The target is the DUF2175 domain-containing protein from Thermoproteus.

Target sequence: MKKWVCYVCGKDIVEGQMFTFTNKGPVHQACLQRAIAPKLYQSATDAALFELLSLANEGIVKIKSLEELIADEEAKRLAAEFRKSLEGFAARLTNKLVERIGA

Starting nanobody, numbered sequentially along the chain: QVQLQESGGGLVQAGGSLRLSCAASGHTFSIVLMGWFRQAPGKEREFVGAIVWRSGSTSYADSVKDRFTISRDNAKNTVYLEMNNLKPEDTAVYYCAASQGNWYGIDKPEEYDYWGQGTQVTVSS

All structures and effects described here come from a structural model, so they are plausible predictions that no measurement has verified.

## Mutant 1: V52I

The binder's Val52, in CDR2, packs against the target's Trp4 and Phe21. With isoleucine here, the modelled interface deteriorates. Ile52 also reaches the target's Pro26, but the binder's Ser57 loses Trp4 and Pro26, and its Asn102 loses Phe21. The extra carbon probably crowds its neighbours, and valine stays.

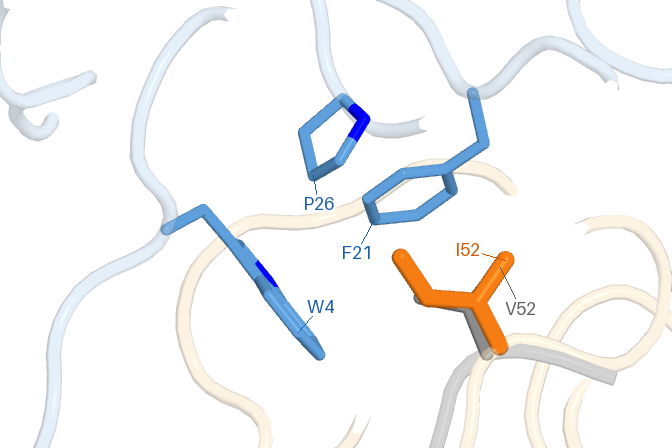
V52I beside target Trp4, Phe21 and Pro26, with the old side chain gray, the new one orange and target residues blue. Each close-up shows one of several predicted models, with close polar atoms joined by dashes; the text goes by what most predictions agree on, which may be fewer bonds.

## Mutant 2: S59E

Ser59 in CDR2 hydrogen-bonds to the backbone of target Lys2 and Lys3 and rests against Lys3 and Trp4. Glutamate makes the modelled interface deteriorate sharply, leaving no reliable pose. Despite the nearby lysines, a longer, charged side chain may fit poorly so close to the target backbone.

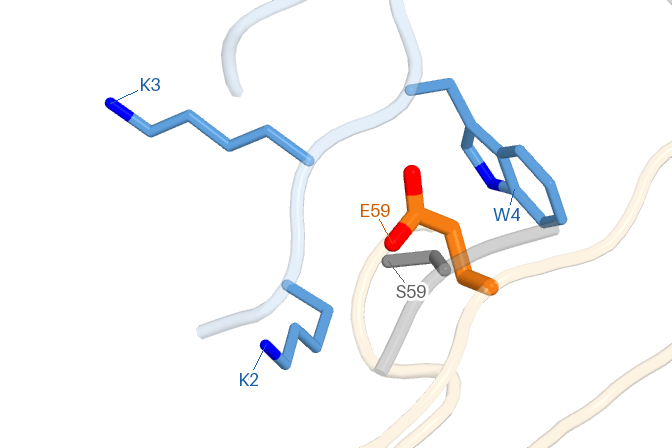
S59E with target Lys2, Lys3 and Trp4.

## Mutant 3: W53Y and G105Y

Trp53 in CDR2 has no lasting target contact, and Gly105 in CDR3 only grazes the target's Lys3. The modelled interface improves, and this mutant becomes the current lead.

The pose shifts, with Tyr105 lying against target Lys64 and Arg83 while Tyr53 still makes no stable contact. The binder's Val32 moves from Phe21 to Ala91, and its Leu33 leaves Trp4 and Phe21. The new tyrosine contacts may help, but the two changes cannot be credited separately.

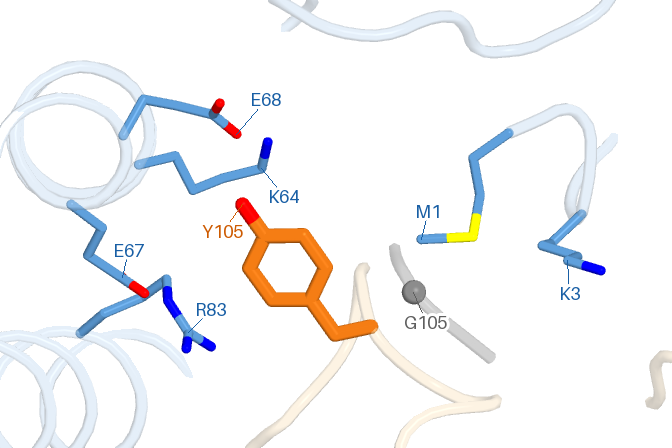
G105Y with target Met1, Lys3, Lys64, Glu67, Glu68 and Arg83.

## Mutant 4: S99A and G101L

Both CDR3 residues lightly brush a target helix, Ser99 at Lys84 and Gly101 at Lys84, Glu87 and Gly88. The modelled interface deteriorates severely, and no convincing pose emerges. Leucine may lack room, or the loop may need glycine's flexibility or serine's hydroxyl.

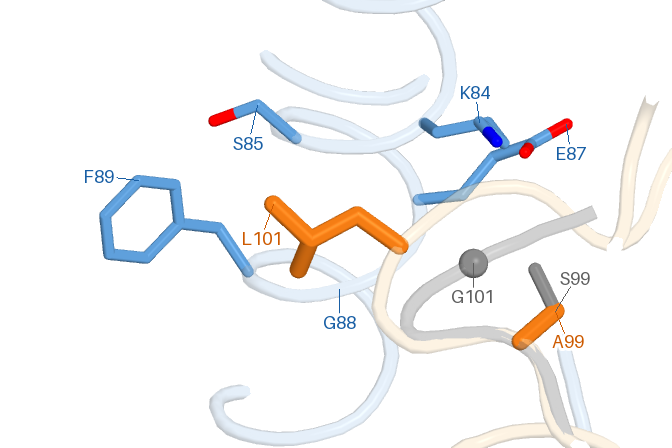
G101L and S99A laid onto the earlier pose, near target Lys84, Glu87 and Gly88.

## Mutant 5: V52L and E111D

Val52 sits on target Trp4 and Phe21. Glu111 in CDR3 forms a salt bridge with target Arg83 and a backbone hydrogen bond to Lys84, and lies near the like-charged Glu67. A large deterioration of the modelled interface follows, with no dependable pose. Leucine could crowd position 52, and the shorter aspartate could fall short of Arg83.

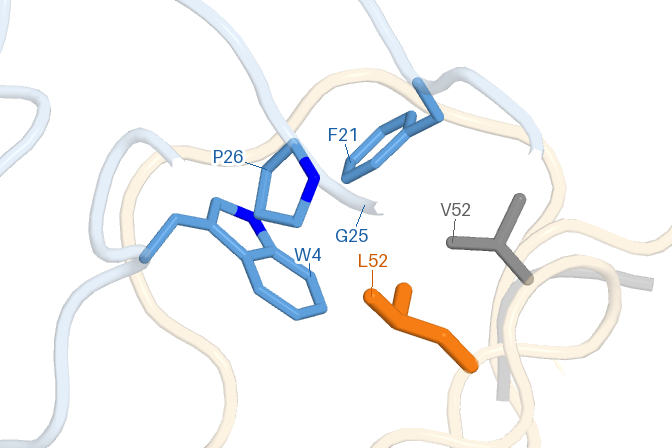
V52L with target Trp4, Phe21, Gly25 and Pro26.

## Mutant 6: S57Y and W103Y

Ser57 in CDR2 touches target Trp4, Phe21 and Pro26. Trp103 in CDR3 packs against target Phe19, Thr20, Phe21, Glu87, Ala90 and Ala91, with backbone hydrogen bonds to Trp4 and Glu87. The modelled interface deteriorates greatly, and the binder's placement becomes uncertain. Either added bulk at 57 or the smaller ring at 103 could be responsible.

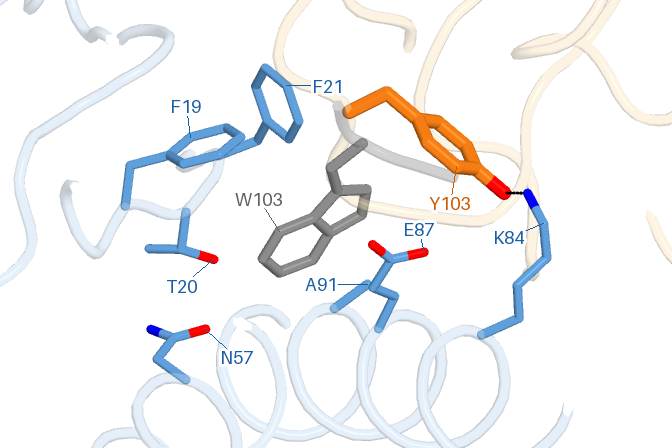
W103Y with target Phe19, Thr20, Phe21, Glu87 and Ala91.

## Mutant 7: W103R

The same Trp103, lodged between the target's Phe19–Phe21 strand and its helix, now changes alone. With arginine the modelled interface improves, giving a new current lead.

Arg103 forms a salt bridge with target Glu87 and packs against Lys84, although the like-charged Arg83 is close. The pose shifts again, returning the binder's Val32 to Phe21 and its Leu33 to Trp4 and Phe21. The charge pair and restored CDR1 packing plausibly outweigh the lost aromatic contacts.

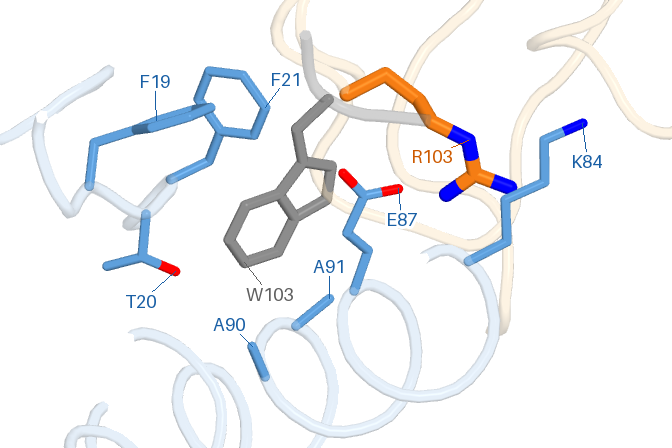
W103R with target Phe19, Phe21, Lys84, Glu87 and Ala91.

## Mutant 8: Y105G and I106F

In the current lead's CDR3, Tyr105 touches target Met1 and Glu15 and hydrogen-bonds to Glu15, while Ile106 meets Lys2 and Trp4. The modelled interface holds about level, so the lead is retained. Gly105 hardly reaches Met1, but Phe106 adds Lys3. Either gains offset losses, or Tyr105 matters little in this pose.

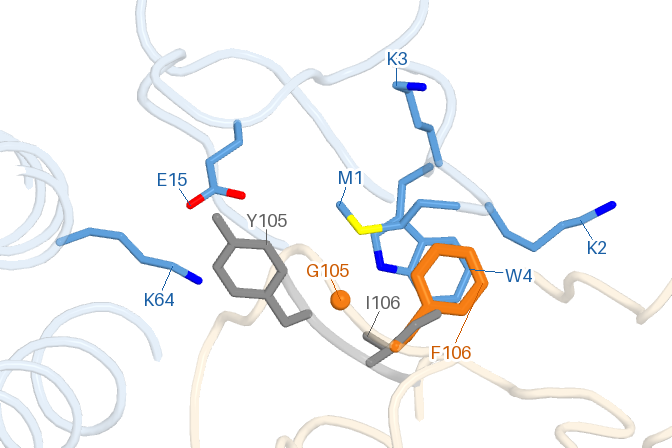
I106F and Y105G with target Met1, Lys2, Lys3, Trp4 and Glu15.

## Mutant 9: S57W and N102S

Ser57 touches target Pro26. Asn102 in CDR3 hydrogen-bonds to target Thr20, packs against Phe21 and Ala91, and pairs backbone to backbone with Glu87. Here the modelled interface deteriorates. Trp57 spreads over target Trp4, Tyr7, Gly25 and Pro26, but Ser102 touches only Phe19 and Phe21. The extra surface may not repay the lost hydrogen bonds.

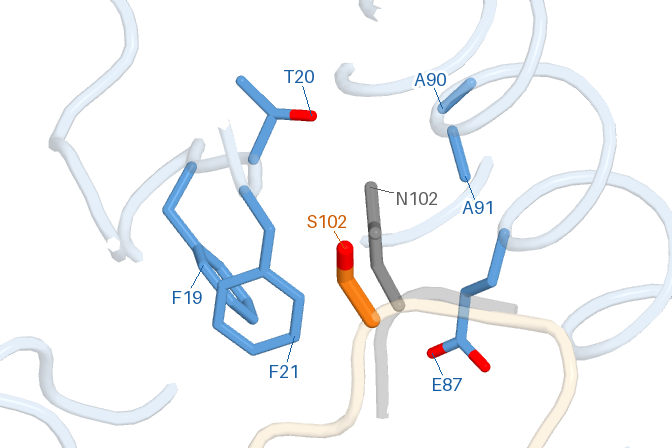
N102S with target Phe19, Thr20, Phe21, Glu87 and Ala91.

## Mutant 10: S59W and Y105R

Ser59 rests on target Trp4, and Tyr105 contacts Met1 and Glu15. The modelled interface deteriorates markedly. Yet Trp59 packs against Lys2 and Trp4, and Arg105 forms a salt bridge with Glu15, so the contacts do not explain the loss. Together with S59E, this suggests that position 59 needs to stay small.

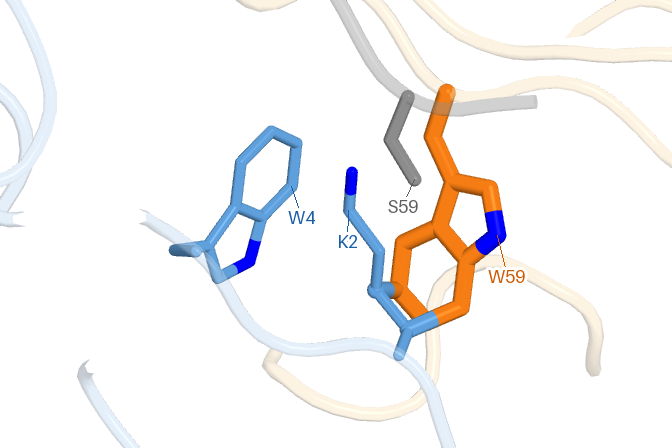
S59W with target Lys2 and Trp4.

## Mutant 11: L33F and R54K

Leu33 in CDR1 lies against target Trp4 and Phe21, and Arg54 in CDR2 against the helical Asn95. These changes cause the modelled interface to deteriorate. Phe33 keeps both aromatic partners, but Lys54 only skims Asn23 and Asn95, and the binder's Ser57 and Ser59 lose packing. Lysine's shorter reach or the bulkier ring could account for this.

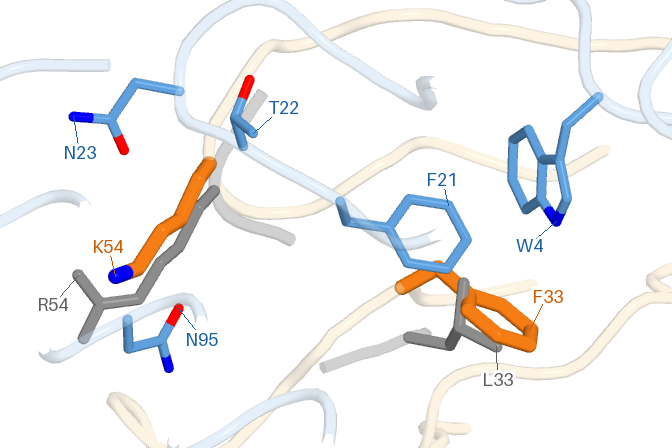
L33F and R54K with target Trp4, Phe21, Asn23 and Asn95.

## Mutant 12: S55G and Y104F

Ser55 in CDR2 touches target Asn23. Tyr104 in CDR3 packs against target Val14, Glu15 and Phe19 and hydrogen-bonds to the Glu15 backbone. The modelled interface improves, and both changes enter the current lead.

Phe104 gives up the hydrogen bond and adds Ile13, consistent with a largely nonpolar patch. Gly55 makes little contact, but the binder's Arg54 now packs against Thr22 and Asn23, perhaps because glycine lets the loop settle. Framework Phe47 regains target Met1, while Leu33 loses Trp4. Either change could be behind the improvement.

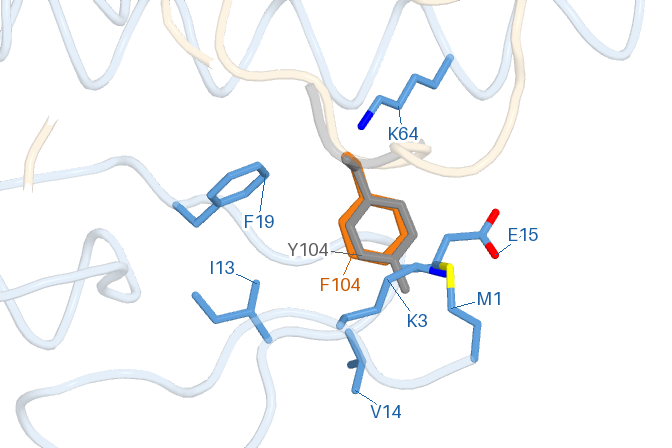
Y104F with target Ile13, Val14, Glu15 and Phe19.

## Mutant 13: D107E

Asp107 in CDR3 touches target Met1. Lengthening it to glutamate leaves the modelled interface essentially unchanged, and it is not adopted. Glu107 gains a salt bridge with target Lys3, but the binder's Phe104 loses Ile13 and its Ile106 loses Met1, which may cancel the benefit.

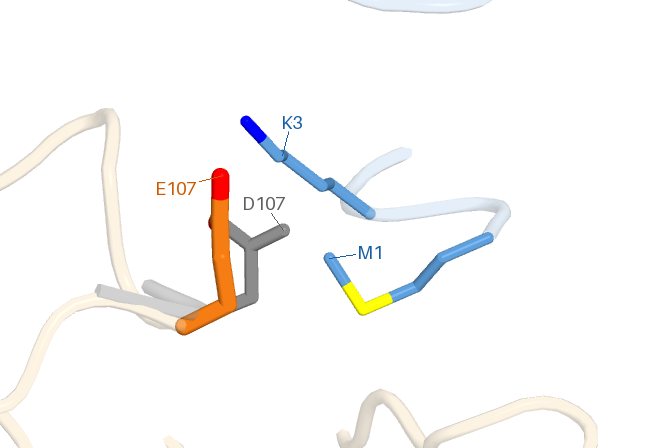
D107E with target Met1 and Lys3.

## Mutant 14: V52T

Val52 still contacts target Trp4 and Phe21. With threonine, the modelled interface neither improves nor deteriorates appreciably, so valine remains. Thr52 keeps both partners and has nearly valine's shape. Given the isoleucine and leucine mutants, size seems to matter more here than strict hydrophobicity.

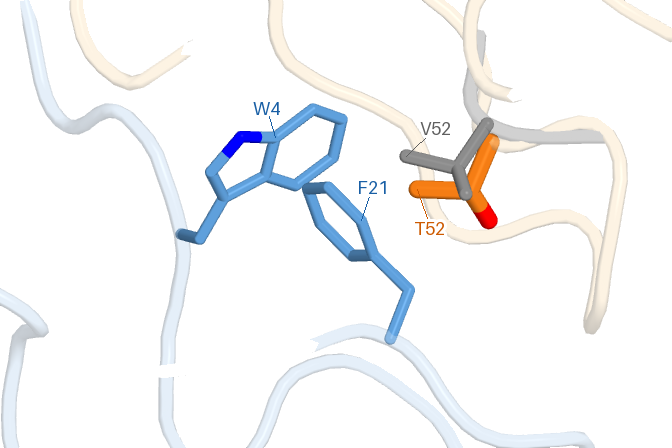
V52T with target Trp4 and Phe21.

## Mutant 15: G101K and F104G

Gly101 grazes target Glu87 and Gly88, while Phe104 covers Ile13, Val14, Glu15 and Phe19. The modelled interface deteriorates drastically, with no trustworthy pose. Removing the ring probably costs an anchor, and lysine, like leucine earlier, may not fit at 101.

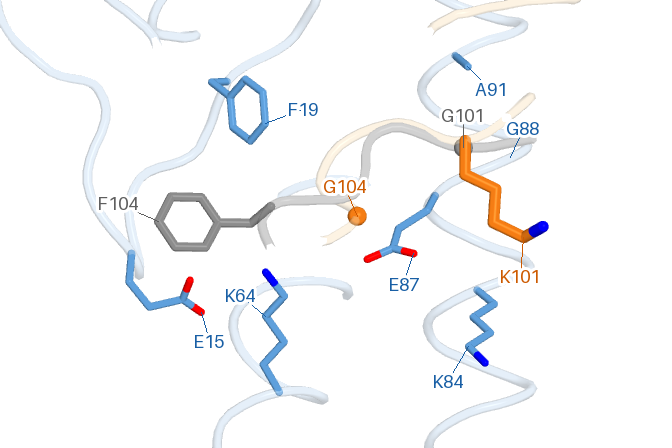
F104G and G101K with target Glu15, Phe19, Glu87 and Gly88.

## Mutant 16: R54N and F104L

Arg54 stretches along target Thr22, Asn23, Asn95 and Val98, hydrogen-bonding to both asparagines, and Phe104 occupies its patch beside Phe19. The result is a deterioration of the modelled interface. Leu104 retains the ring's partners. Asn54 hydrogen-bonds to Asn95 and the Phe21 backbone but loses Asn23 and Val98. Shorter reach at 54 is a likely cause, though leucine may also pack less well.

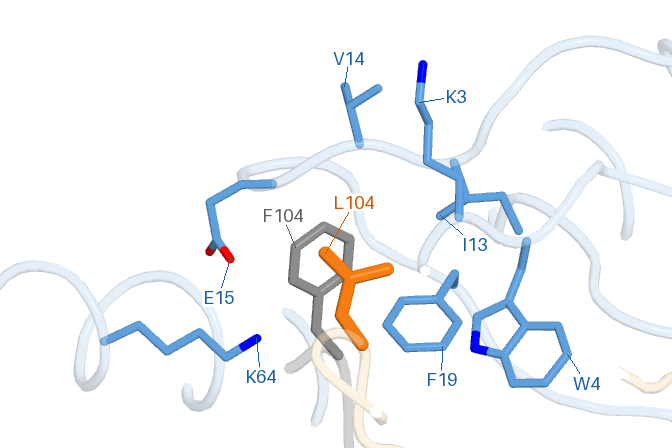
F104L with target Ile13, Val14, Glu15 and Phe19.

## Mutant 17: A50Y and R54W

Ala50 in CDR2 just reaches target Trp4, and Arg54 bridges Asn23 and Asn95. The modelled interface deteriorates substantially. Trp54 keeps arginine's packing partners but neither hydrogen bond. Tyr50 packs against Trp4, while the binder's Ser57 loses Trp4 and Pro26. Both lost polar contacts and crowding may contribute.

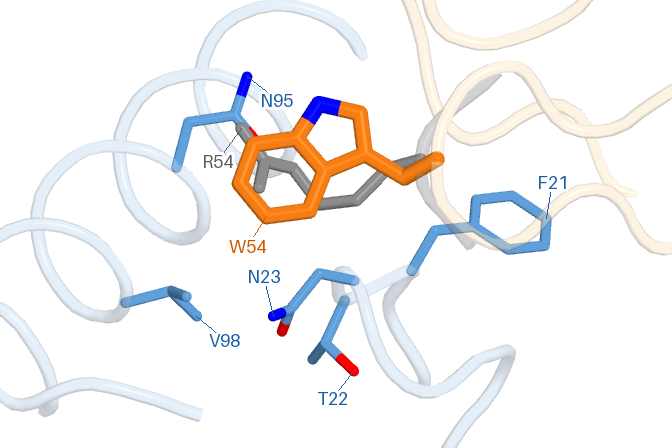
R54W with target Thr22, Asn23, Asn95 and Val98.

## Mutant 18: T58Y and N102Y

Thr58 in CDR2 makes only glancing contact with target Trp4. Asn102 packs against target Phe19, Phe21 and Ala91 and hydrogen-bonds to Thr20 and the Glu87 backbone. With two tyrosines, the modelled interface deteriorates. Tyr58 adds no contact, and Tyr102 trades both hydrogen bonds for one to Asn95. As with serine, losing asparagine's links to strand and helix is the likely cost.

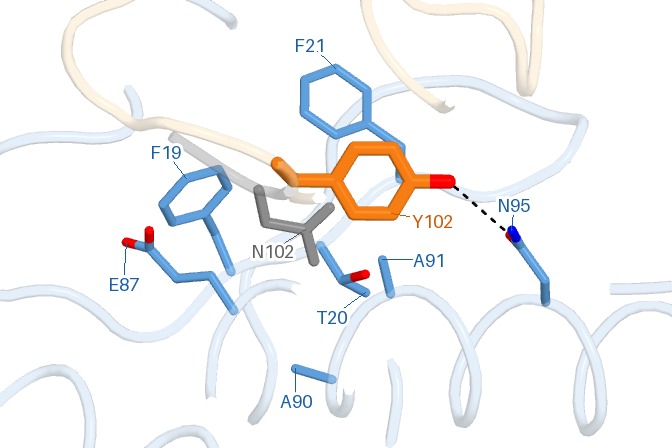
N102Y with target Thr20, Phe21, Glu87, Ala91 and Asn95.

## What the predictions favor

The best design is mutant 12, carrying W53Y, S55G, W103R, Y104F and G105Y. Its modelled interface is confidently placed and greatly improved over the start.

Final sequence: QVQLQESGGGLVQAGGSLRLSCAASGHTFSIVLMGWFRQAPGKEREFVGAIVYRGGSTSYADSVKDRFTISRDNAKNTVYLEMNNLKPEDTAVYYCAASQGNRFYIDKPEEYDYWGQGTQVTVSS

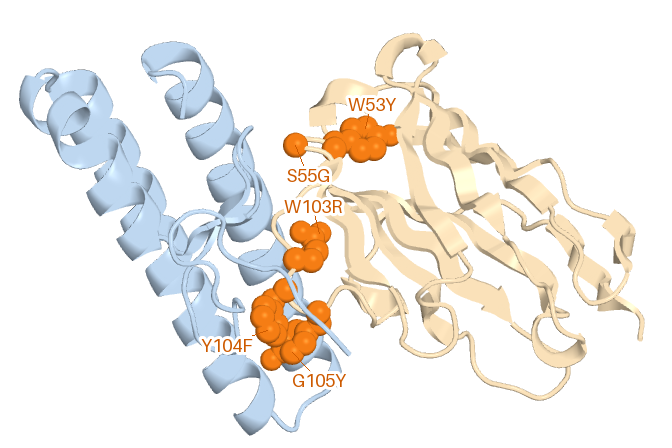
The final complex, with the target pale blue, the binder pale orange and side chains that differ from the start as orange spheres.

Around the target's Trp4, Phe21 and Pro26, the predictions favor compact binder residues: valine or threonine at 52, and serine at 57 and 59. At binder position 54 they favor arginine, which is long enough to hydrogen-bond to both target Asn23 and Asn95.

In CDR3, they favor Asn102 linking the target's Thr20 and Glu87, Arg103 pairing with Glu87, and Phe104 covering the patch from Ile13 to Phe19. The binder's Glu111 keeps its salt bridge to target Arg83, while positions 105 to 107 appear more tolerant.

The predictions argue against enlarging binder positions 52, 57, 59 and 101, stripping the side chain from 104, or surrendering the hydrogen bonds at 54 and 102, although much of this evidence comes from paired changes. Extra bulk or another salt bridge offers little predicted benefit when neighbouring contacts are lost in exchange.